Side-chain swaps in a minibinder designed against a Nocardia brasiliensis AMP-binding protein

The target was an AMP-binding protein from Nocardia brasiliensis.

Target sequence: MARNFADLFEHAVDAMPGRVALLEGGRCRTFAELDARANQLAAFLTSVDIGRGTHVGFQMHNGIETMETLLACFKIRAVPININYRYGVEELRYVYRNADLQALVYHAGYAQAVQHAAARIPLLRHRIVVPDGSADADPPVDAVHYADAVAAGAPARVGVGRSAGGRVMDVCYKHSEL

Starting binder sequence: MFDFSGFLVSPPDEASIAIAKIFREHGDEHEKLLKEYPDDLTDEEKEITALLVEMYRAFAEELATGNPDALN

In silico complex, binder last:
């Protein structure tokens, strides 16, 4: 039987909620904590009409938030898309448009490139910035802070059918005329 | 066992490989738990942890190699 990533993860949560699921430097998430935060992010995404088949970019070098974003997408059948964090503005604009992104979760260190690249992409309506130690400034005008997005959602699991698998896509920048 | 239809990557790049490494490291950490501290786990927890190791590694491999059908 084929398994959705979120389904297996939820079985682990039910069996061992208090065990450490992720450890990153000095930060950790138990299975229950990771599940609750992924549910909250999933609920937030649903509240802004992100759901089955919707393309959600993640532009982060590493971290617990990468896993939380992937789980949230799989729970609601959205399509998480890995965005190369080393791309410049031109490559990012091409990828955001070509992937039909509607939402983007990105580390704060990339905020200037994201703002410039996303400025002319009306489909990319939801931008969520994740702290990464690189900025102490107010969030960009067009972005929701990750903590606020999570806090806005309920920690309960979303009752969405998951018989179809979740997806992760990479969209390479192709610009043969540079 | 795992549905990888959502892991369509065409073609993989250095960001996909970096994320794949993170998932492989998570798999390795859970495998270390199985090997070094098995008495801390019930039989059910061992079985689920082994499946998680397989899942993390399969997901990492999909990110690193991409979907063969997407490589035209």

All structures and effects described here were predicted by computation, and none was measured experimentally.

(1) The first candidate carried the binder swaps P11->M and H26->S. Loop residue P11 had grazed target C172, and H26, in helix 1, had rested on target L22. Placed in the starting design, the pair shifted predicted binding favorably, and the candidate became the parent. M11 lay marginally against target N82, and S26 against target A21, L22 and L23. The binder shifted, gaining a hydrogen bond from its E14 to target Y85 and packing from its I19 to target T66. This resettling may have mattered more than either new side chain's contacts.

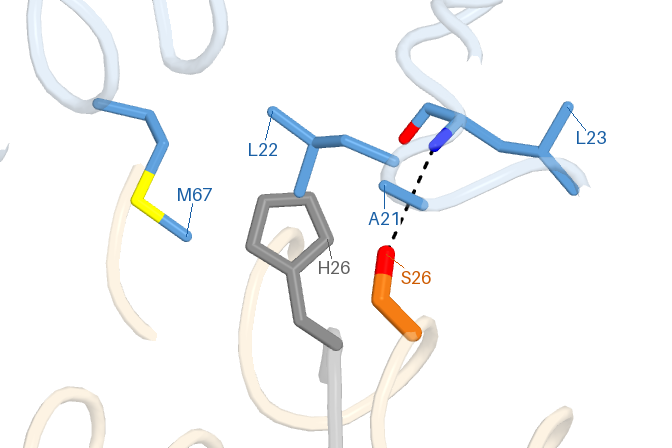
H26->S near target A21, L22, L23 and M67, with the old side chain gray, the new one orange and target residues blue. Dashes in these pictures mark polar contacts in a single prediction; the text goes by what most predictions agree on, which may be fewer bonds.

(2) S16->Y and L33->Q replaced helix 1 residues that had lightly touched target N82 and R19, respectively. These swaps greatly weakened predicted binding and were discarded. No reliable complex was obtained. Tyrosine may have been too large for position 16, but its effect was not separated from that of Q33.

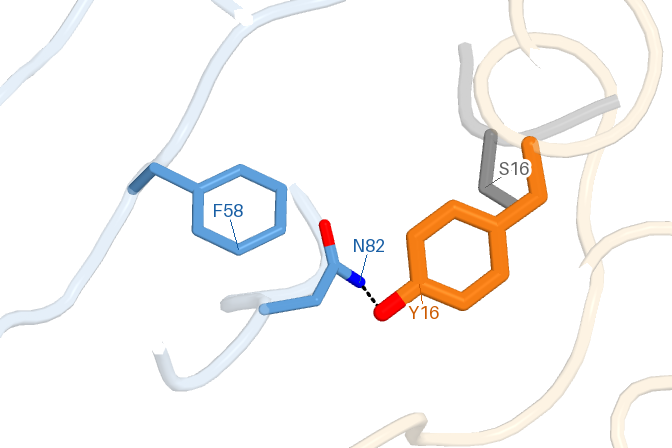
S16->Y with target F58 and N82.

(3) The binder was modified through D13->F and T49->W. Loop residue D13 had contacted target N84 and hydrogen-bonded to the Y85 backbone, while T49, in helix 2, had skimmed target M16. Predicted affinity fell sharply, and the parent was kept. The candidate could not be placed with confidence, perhaps because large aromatic rings did not fit where small polar groups had been.

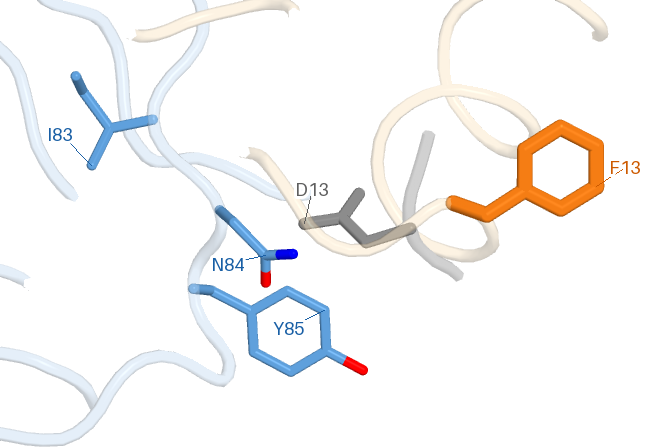
D13->F, overlaid on the parent's pose, with target I83, N84 and Y85.

(4) V9->T and L41->W altered two loop residues, the first just reaching target N82 and the second lying against target R19. The swaps left predicted affinity higher, and both were carried forward. T9 and W41 made much the same contacts as their predecessors, so local contacts did not explain the gain. Elsewhere, binder E29 met target L23 and binder L71 formed a backbone hydrogen bond with target N98, although some other packing was lost.

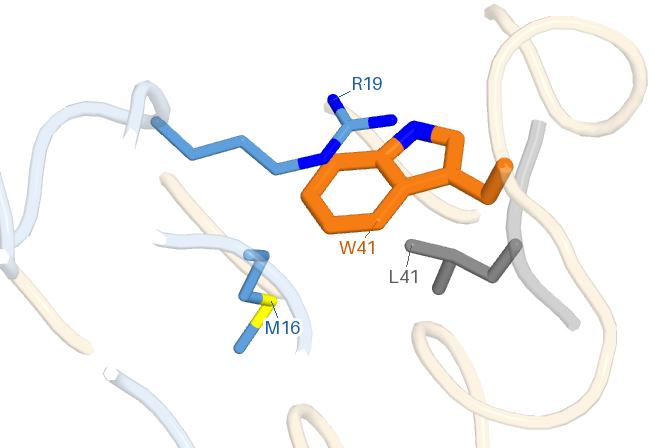
L41->W with target M16 and R19.

(5) W41->L reverted the loop residue lying on target R19. It came with two helix 2 swaps: E44->Y, where glutamate had grazed target A15, and E62->V, at a position without steady contact. Bearing all three, the binder was predicted to bind more strongly and became the parent. Y44 packed against target A15, L41 brushed target M16 and R19, and V62 stayed free. The pose shifted, bringing binder F23 onto target G63 and T66. A ring plausibly suited the alanine methyl group better than a carboxylate had, though no swap was tested alone.

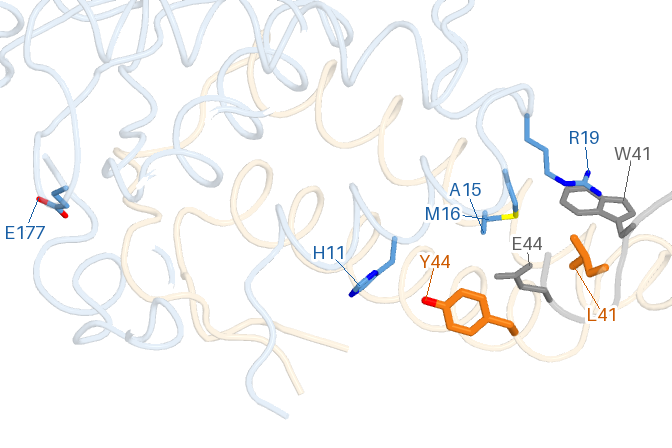
E44->Y and W41->L with target H11, A15, M16, R19 and E177.

(6) D40->E lengthened a loop residue that shared a backbone hydrogen bond with target R19. Placed in the parent, it left predicted binding about where it was and was not adopted. The bond persisted, as would be expected if it did not depend on side-chain length.

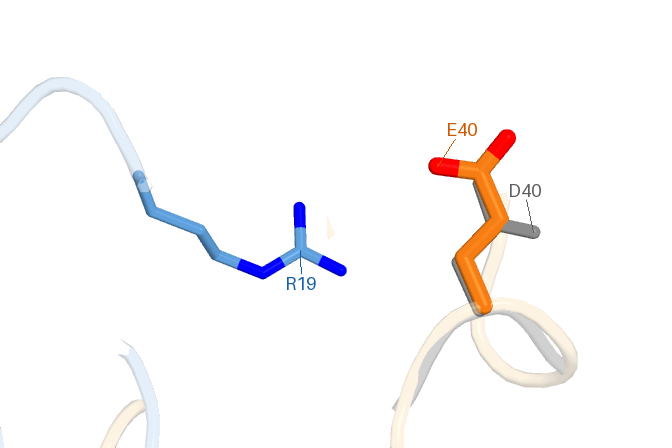
D40->E with target R19.

(7) S5->K put a positive charge at a loop position with no lasting target contact. The swap left modelled binding essentially unchanged, and the parent stood. Lysine found no steady partner either, which probably explained the indifference.

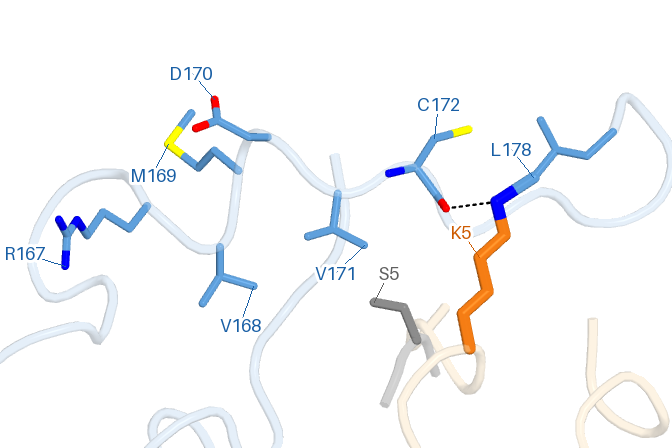
S5->K with target R167 through C172 and L178.

(8) L33->V and I48->V shortened a side chain in each helix. L33 had packed against target R19, and I48 against target H11, A12 and M16. With this modification, computed affinity fell, and the parent was retained. V33 scarcely reached target R19, V48 lost target M16, and binder D40 lost its hydrogen bond to R19. Valine seemed too short at one or both positions.

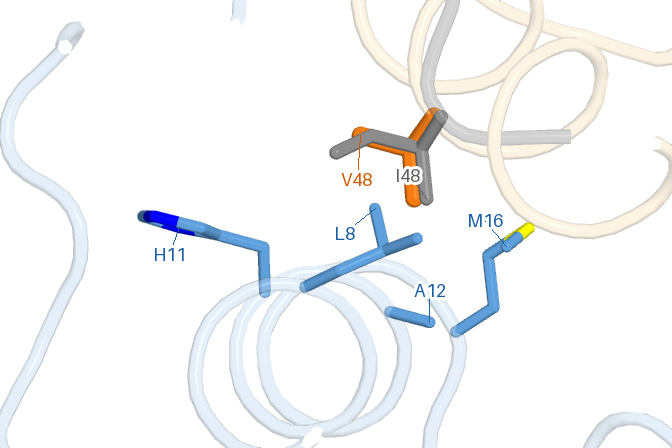
I48->V with target L8, H11, A12 and M16.

(9) T9->L replaced a loop residue that by now hydrogen-bonded to target N82, and I48->Y enlarged the helix 2 contact with target H11, A12 and M16. The pair left predicted affinity far lower and was dropped. No dependable pose emerged. Leucine lacked the hydroxyl for the bond, and tyrosine may have crowded the target helix.

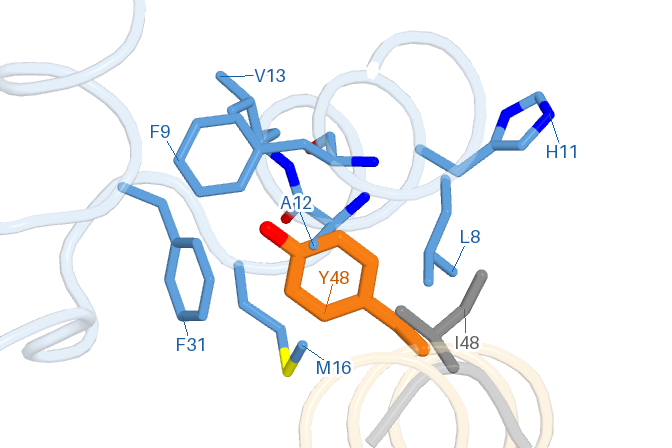
I48->Y, overlaid on the parent's pose, with target L8, F9, H11, A12, V13, M16 and F31.

(10) E14->T was paired with Y44->V. E14, in helix 1, had formed a salt bridge with target R86 and a hydrogen bond to Y85, while binder Y44 had covered target A15. Bearing these swaps, the binder was predicted to bind far less strongly and was set aside. T14 hydrogen-bonded to target R86, V44 had no steady partner, and the pose moved, separating binder D13 from target Y85. The missing charge pair and the missing ring could both have contributed.

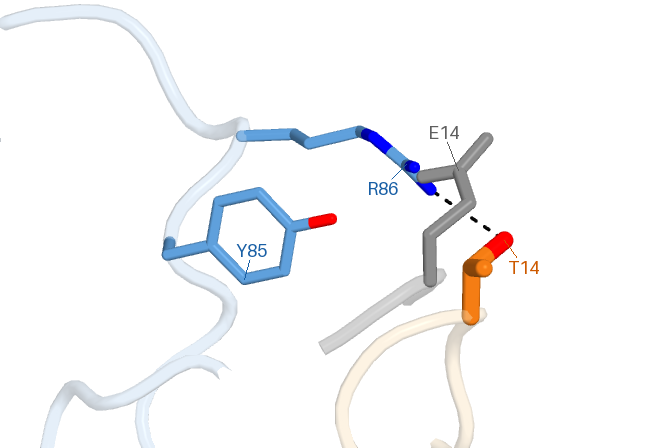
E14->T with target Y85 and R86.

(11) G6->N and D69->E changed two loop residues. G6 had loosely bordered target F74, A78, V79, P80 and C172, and D69 had packed against and hydrogen-bonded to target Y173. Introduced into the parent, the swaps left predicted binding about level and were not kept. The pose shifted and neither new residue held a contact, suggesting that the old ones were dispensable.

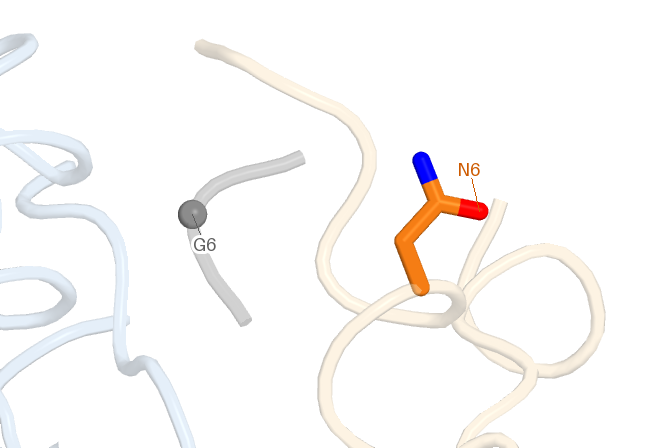
G6->N, with the parent overlaid on the new pose and no target residue near enough to draw.

(12) T9->S removed a methyl group from the loop residue hydrogen-bonded to target N82. This single swap strengthened predicted binding, giving a new parent. Serine kept the bond, while binder S10 gained packing against target Y87, binder P12 a backbone hydrogen bond with target N84, and binder L71 contact with target I81. An unbranched side chain probably let the loop settle more closely along the target strand.

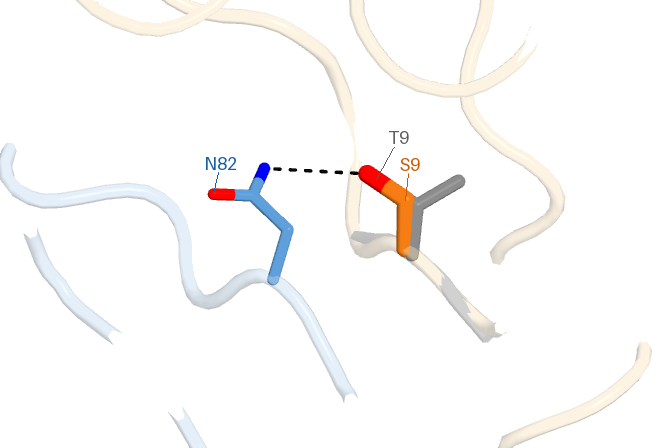
T9->S with target N82.

(13) The binder was modified through S10->Q and F23->Y. Loop residue S10 had hydrogen-bonded to the backbone of target N82 and N84 and touched Y87; F23, in helix 1, had sat among target L22, G63, T66, M67 and L70. Predicted affinity fell steeply, and the parent remained. Q10 held no contact, and binder S9 and P12 lost their hydrogen bonds. Y23 bonded to the backbone of target G63 and M67 but lost T66 and L70. Its new bonds apparently could not offset the disrupted loop and reduced packing.

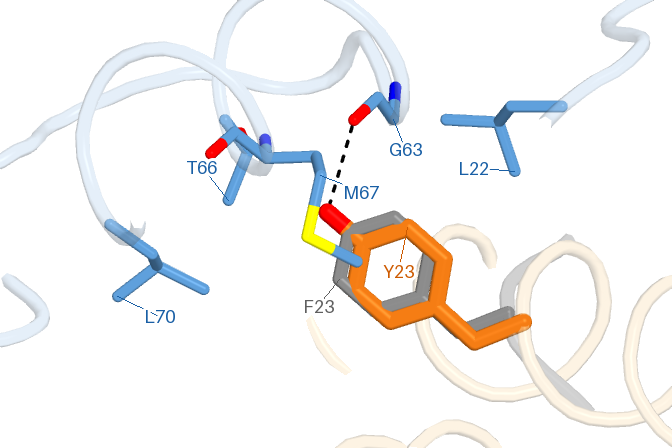
F23->Y with target L22, G63, T66, M67 and L70.

(14) F59->R replaced a helix 2 ring nestled among target F5, M67, L70 and F74. The swap left computed affinity far lower and was rejected. The complex could not be modelled reliably, most likely because this hydrophobic patch offered nothing to compensate for burying a charge.

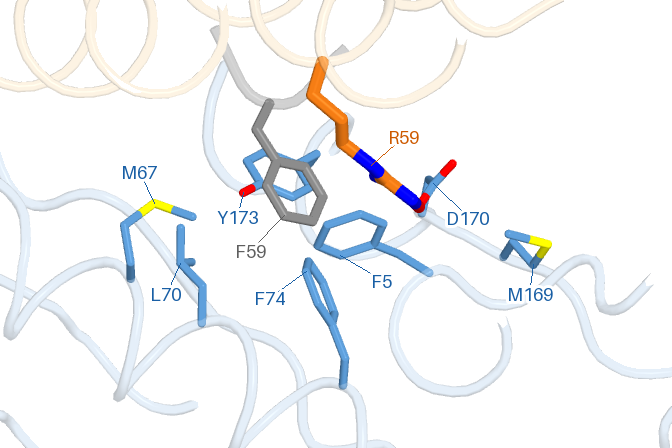
F59->R with target F5, M67, L70, F74, M169, D170 and Y173.

(15) This candidate combined D13->Y, F23->Y and Y56->D. D13 had lain along target N84, Y85 and R86, and F23 among target L22, G63, T66, M67 and L70. Y56, in helix 2, had contacted target M67 and hydrogen-bonded to the A21 backbone. So substituted, the binder was predicted to bind much less strongly and was not pursued. No trustworthy pose resulted. An acid beside target M67 was one plausible cause, but the other swaps could also have been responsible.

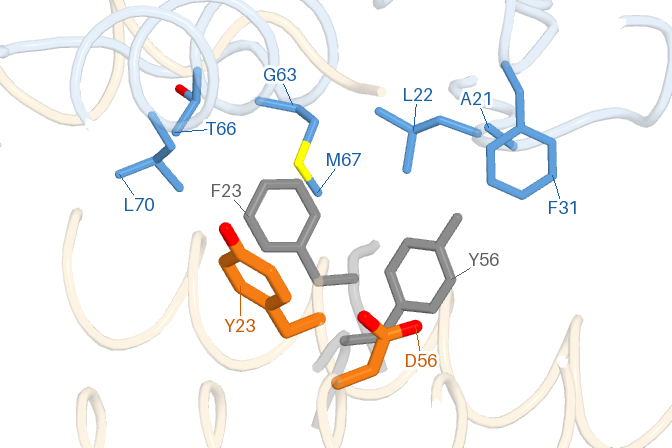
F23->Y and Y56->D, overlaid on the parent's pose, with target A21, L22, F31, G63, T66, M67 and L70.

(16) F2->W enlarged a loop residue resting on target R3, F5 and L8, and L41->V shortened one that brushed target M16 and R19. Placed in the parent, they shifted predicted binding very unfavorably and were discarded. W2 lost target F5, and V41 only grazed target R19. The binder moved, and its L8, S9 and S10 lost hydrogen bonds to target N82. The larger indole may have displaced the loop, although V41 could not be excluded.

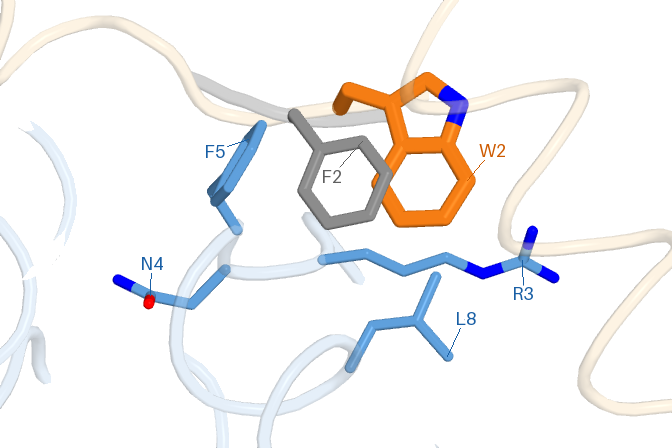
F2->W with target R3, N4, F5 and L8.

(17) S9->I removed the hydroxyl bonded to target N82, and N72->Y replaced the terminal residue, which had skimmed target N98. The swaps greatly weakened predicted binding, and the parent was kept. I9 merely packed against target N82, Y72 made no steady contact, and binder L63 and L71 lost contacts. This was consistent with a preference for a small polar residue at position 9.

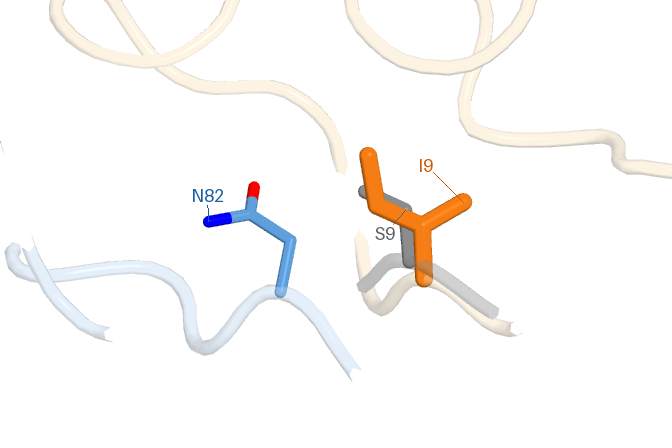
S9->I with target N82.

(18) F4->Y, I48->Y and L51->M were made together. Loop residue F4 had contacted target F5; in helix 2, I48 had contacted target H11, A12 and M16, and L51 target L8. With these changes, predicted affinity fell markedly, and none was retained. The binder adopted a different pose, with Y4 on target L23, Y48 on target F74, P80 and V168, and M51 on target F58 and P80. As in candidate 9, tyrosine may not have fitted the original site of I48.

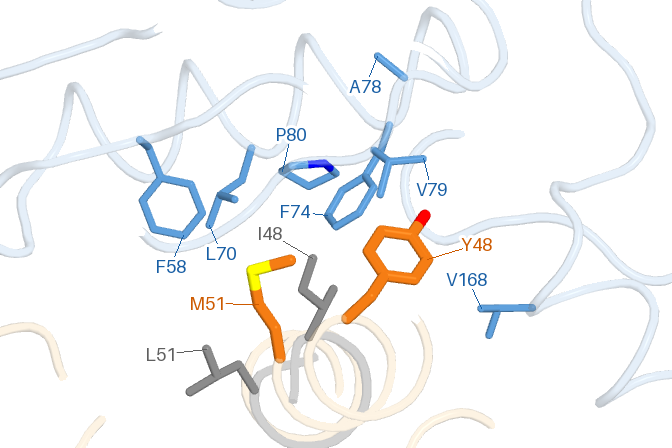
I48->Y and L51->M, with the parent overlaid on the new pose, near target F58, L70, F74, A78, V79, P80 and V168.

Candidate 12 was the best design overall and was predicted, with a confident interface, to bind far better than the start. It carried V9->S, P11->M, H26->S, E44->Y and E62->V.

Final binder sequence: MFDFSGFLSSMPDEASIAIAKIFRESGDEHEKLLKEYPDDLTDYEKEITALLVEMYRAFAEVLATGNPDALN

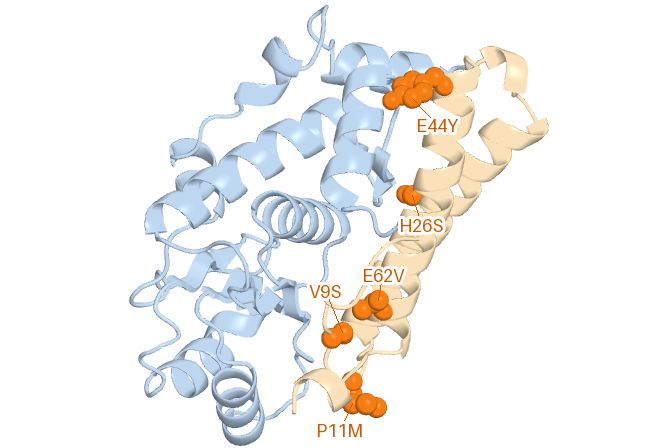
The final complex, with the target pale blue, the binder pale orange and side chains differing from the start as orange spheres.

The predictions favored a binder with closely fitted hydrophobic side chains: F59 against target F5, M67, L70 and F74, F23 between target L22 and the helix bearing M67, and F2, I48, L51, L52 and M55 along the target's first helix. Tyrosines at binder positions 44 and 56 extended this surface. They also favored a loop paired with the target backbone at P80 and N82 through binder L8 and S10, with serine at positions 9 and 10, followed by D13 and an acidic E14 facing target R86.

Binder positions 5, 6, 40 and 69 tolerated the swaps tried. The clearest thing to avoid was arginine in place of F59. On the weaker evidence of combined swaps, the predictions also disfavored large hydrophobic residues at binder position 9, added bulk at 2, 10, 13 or 16, tyrosine at 23 or 48, and shorter side chains at 14, 33, 44 or 48.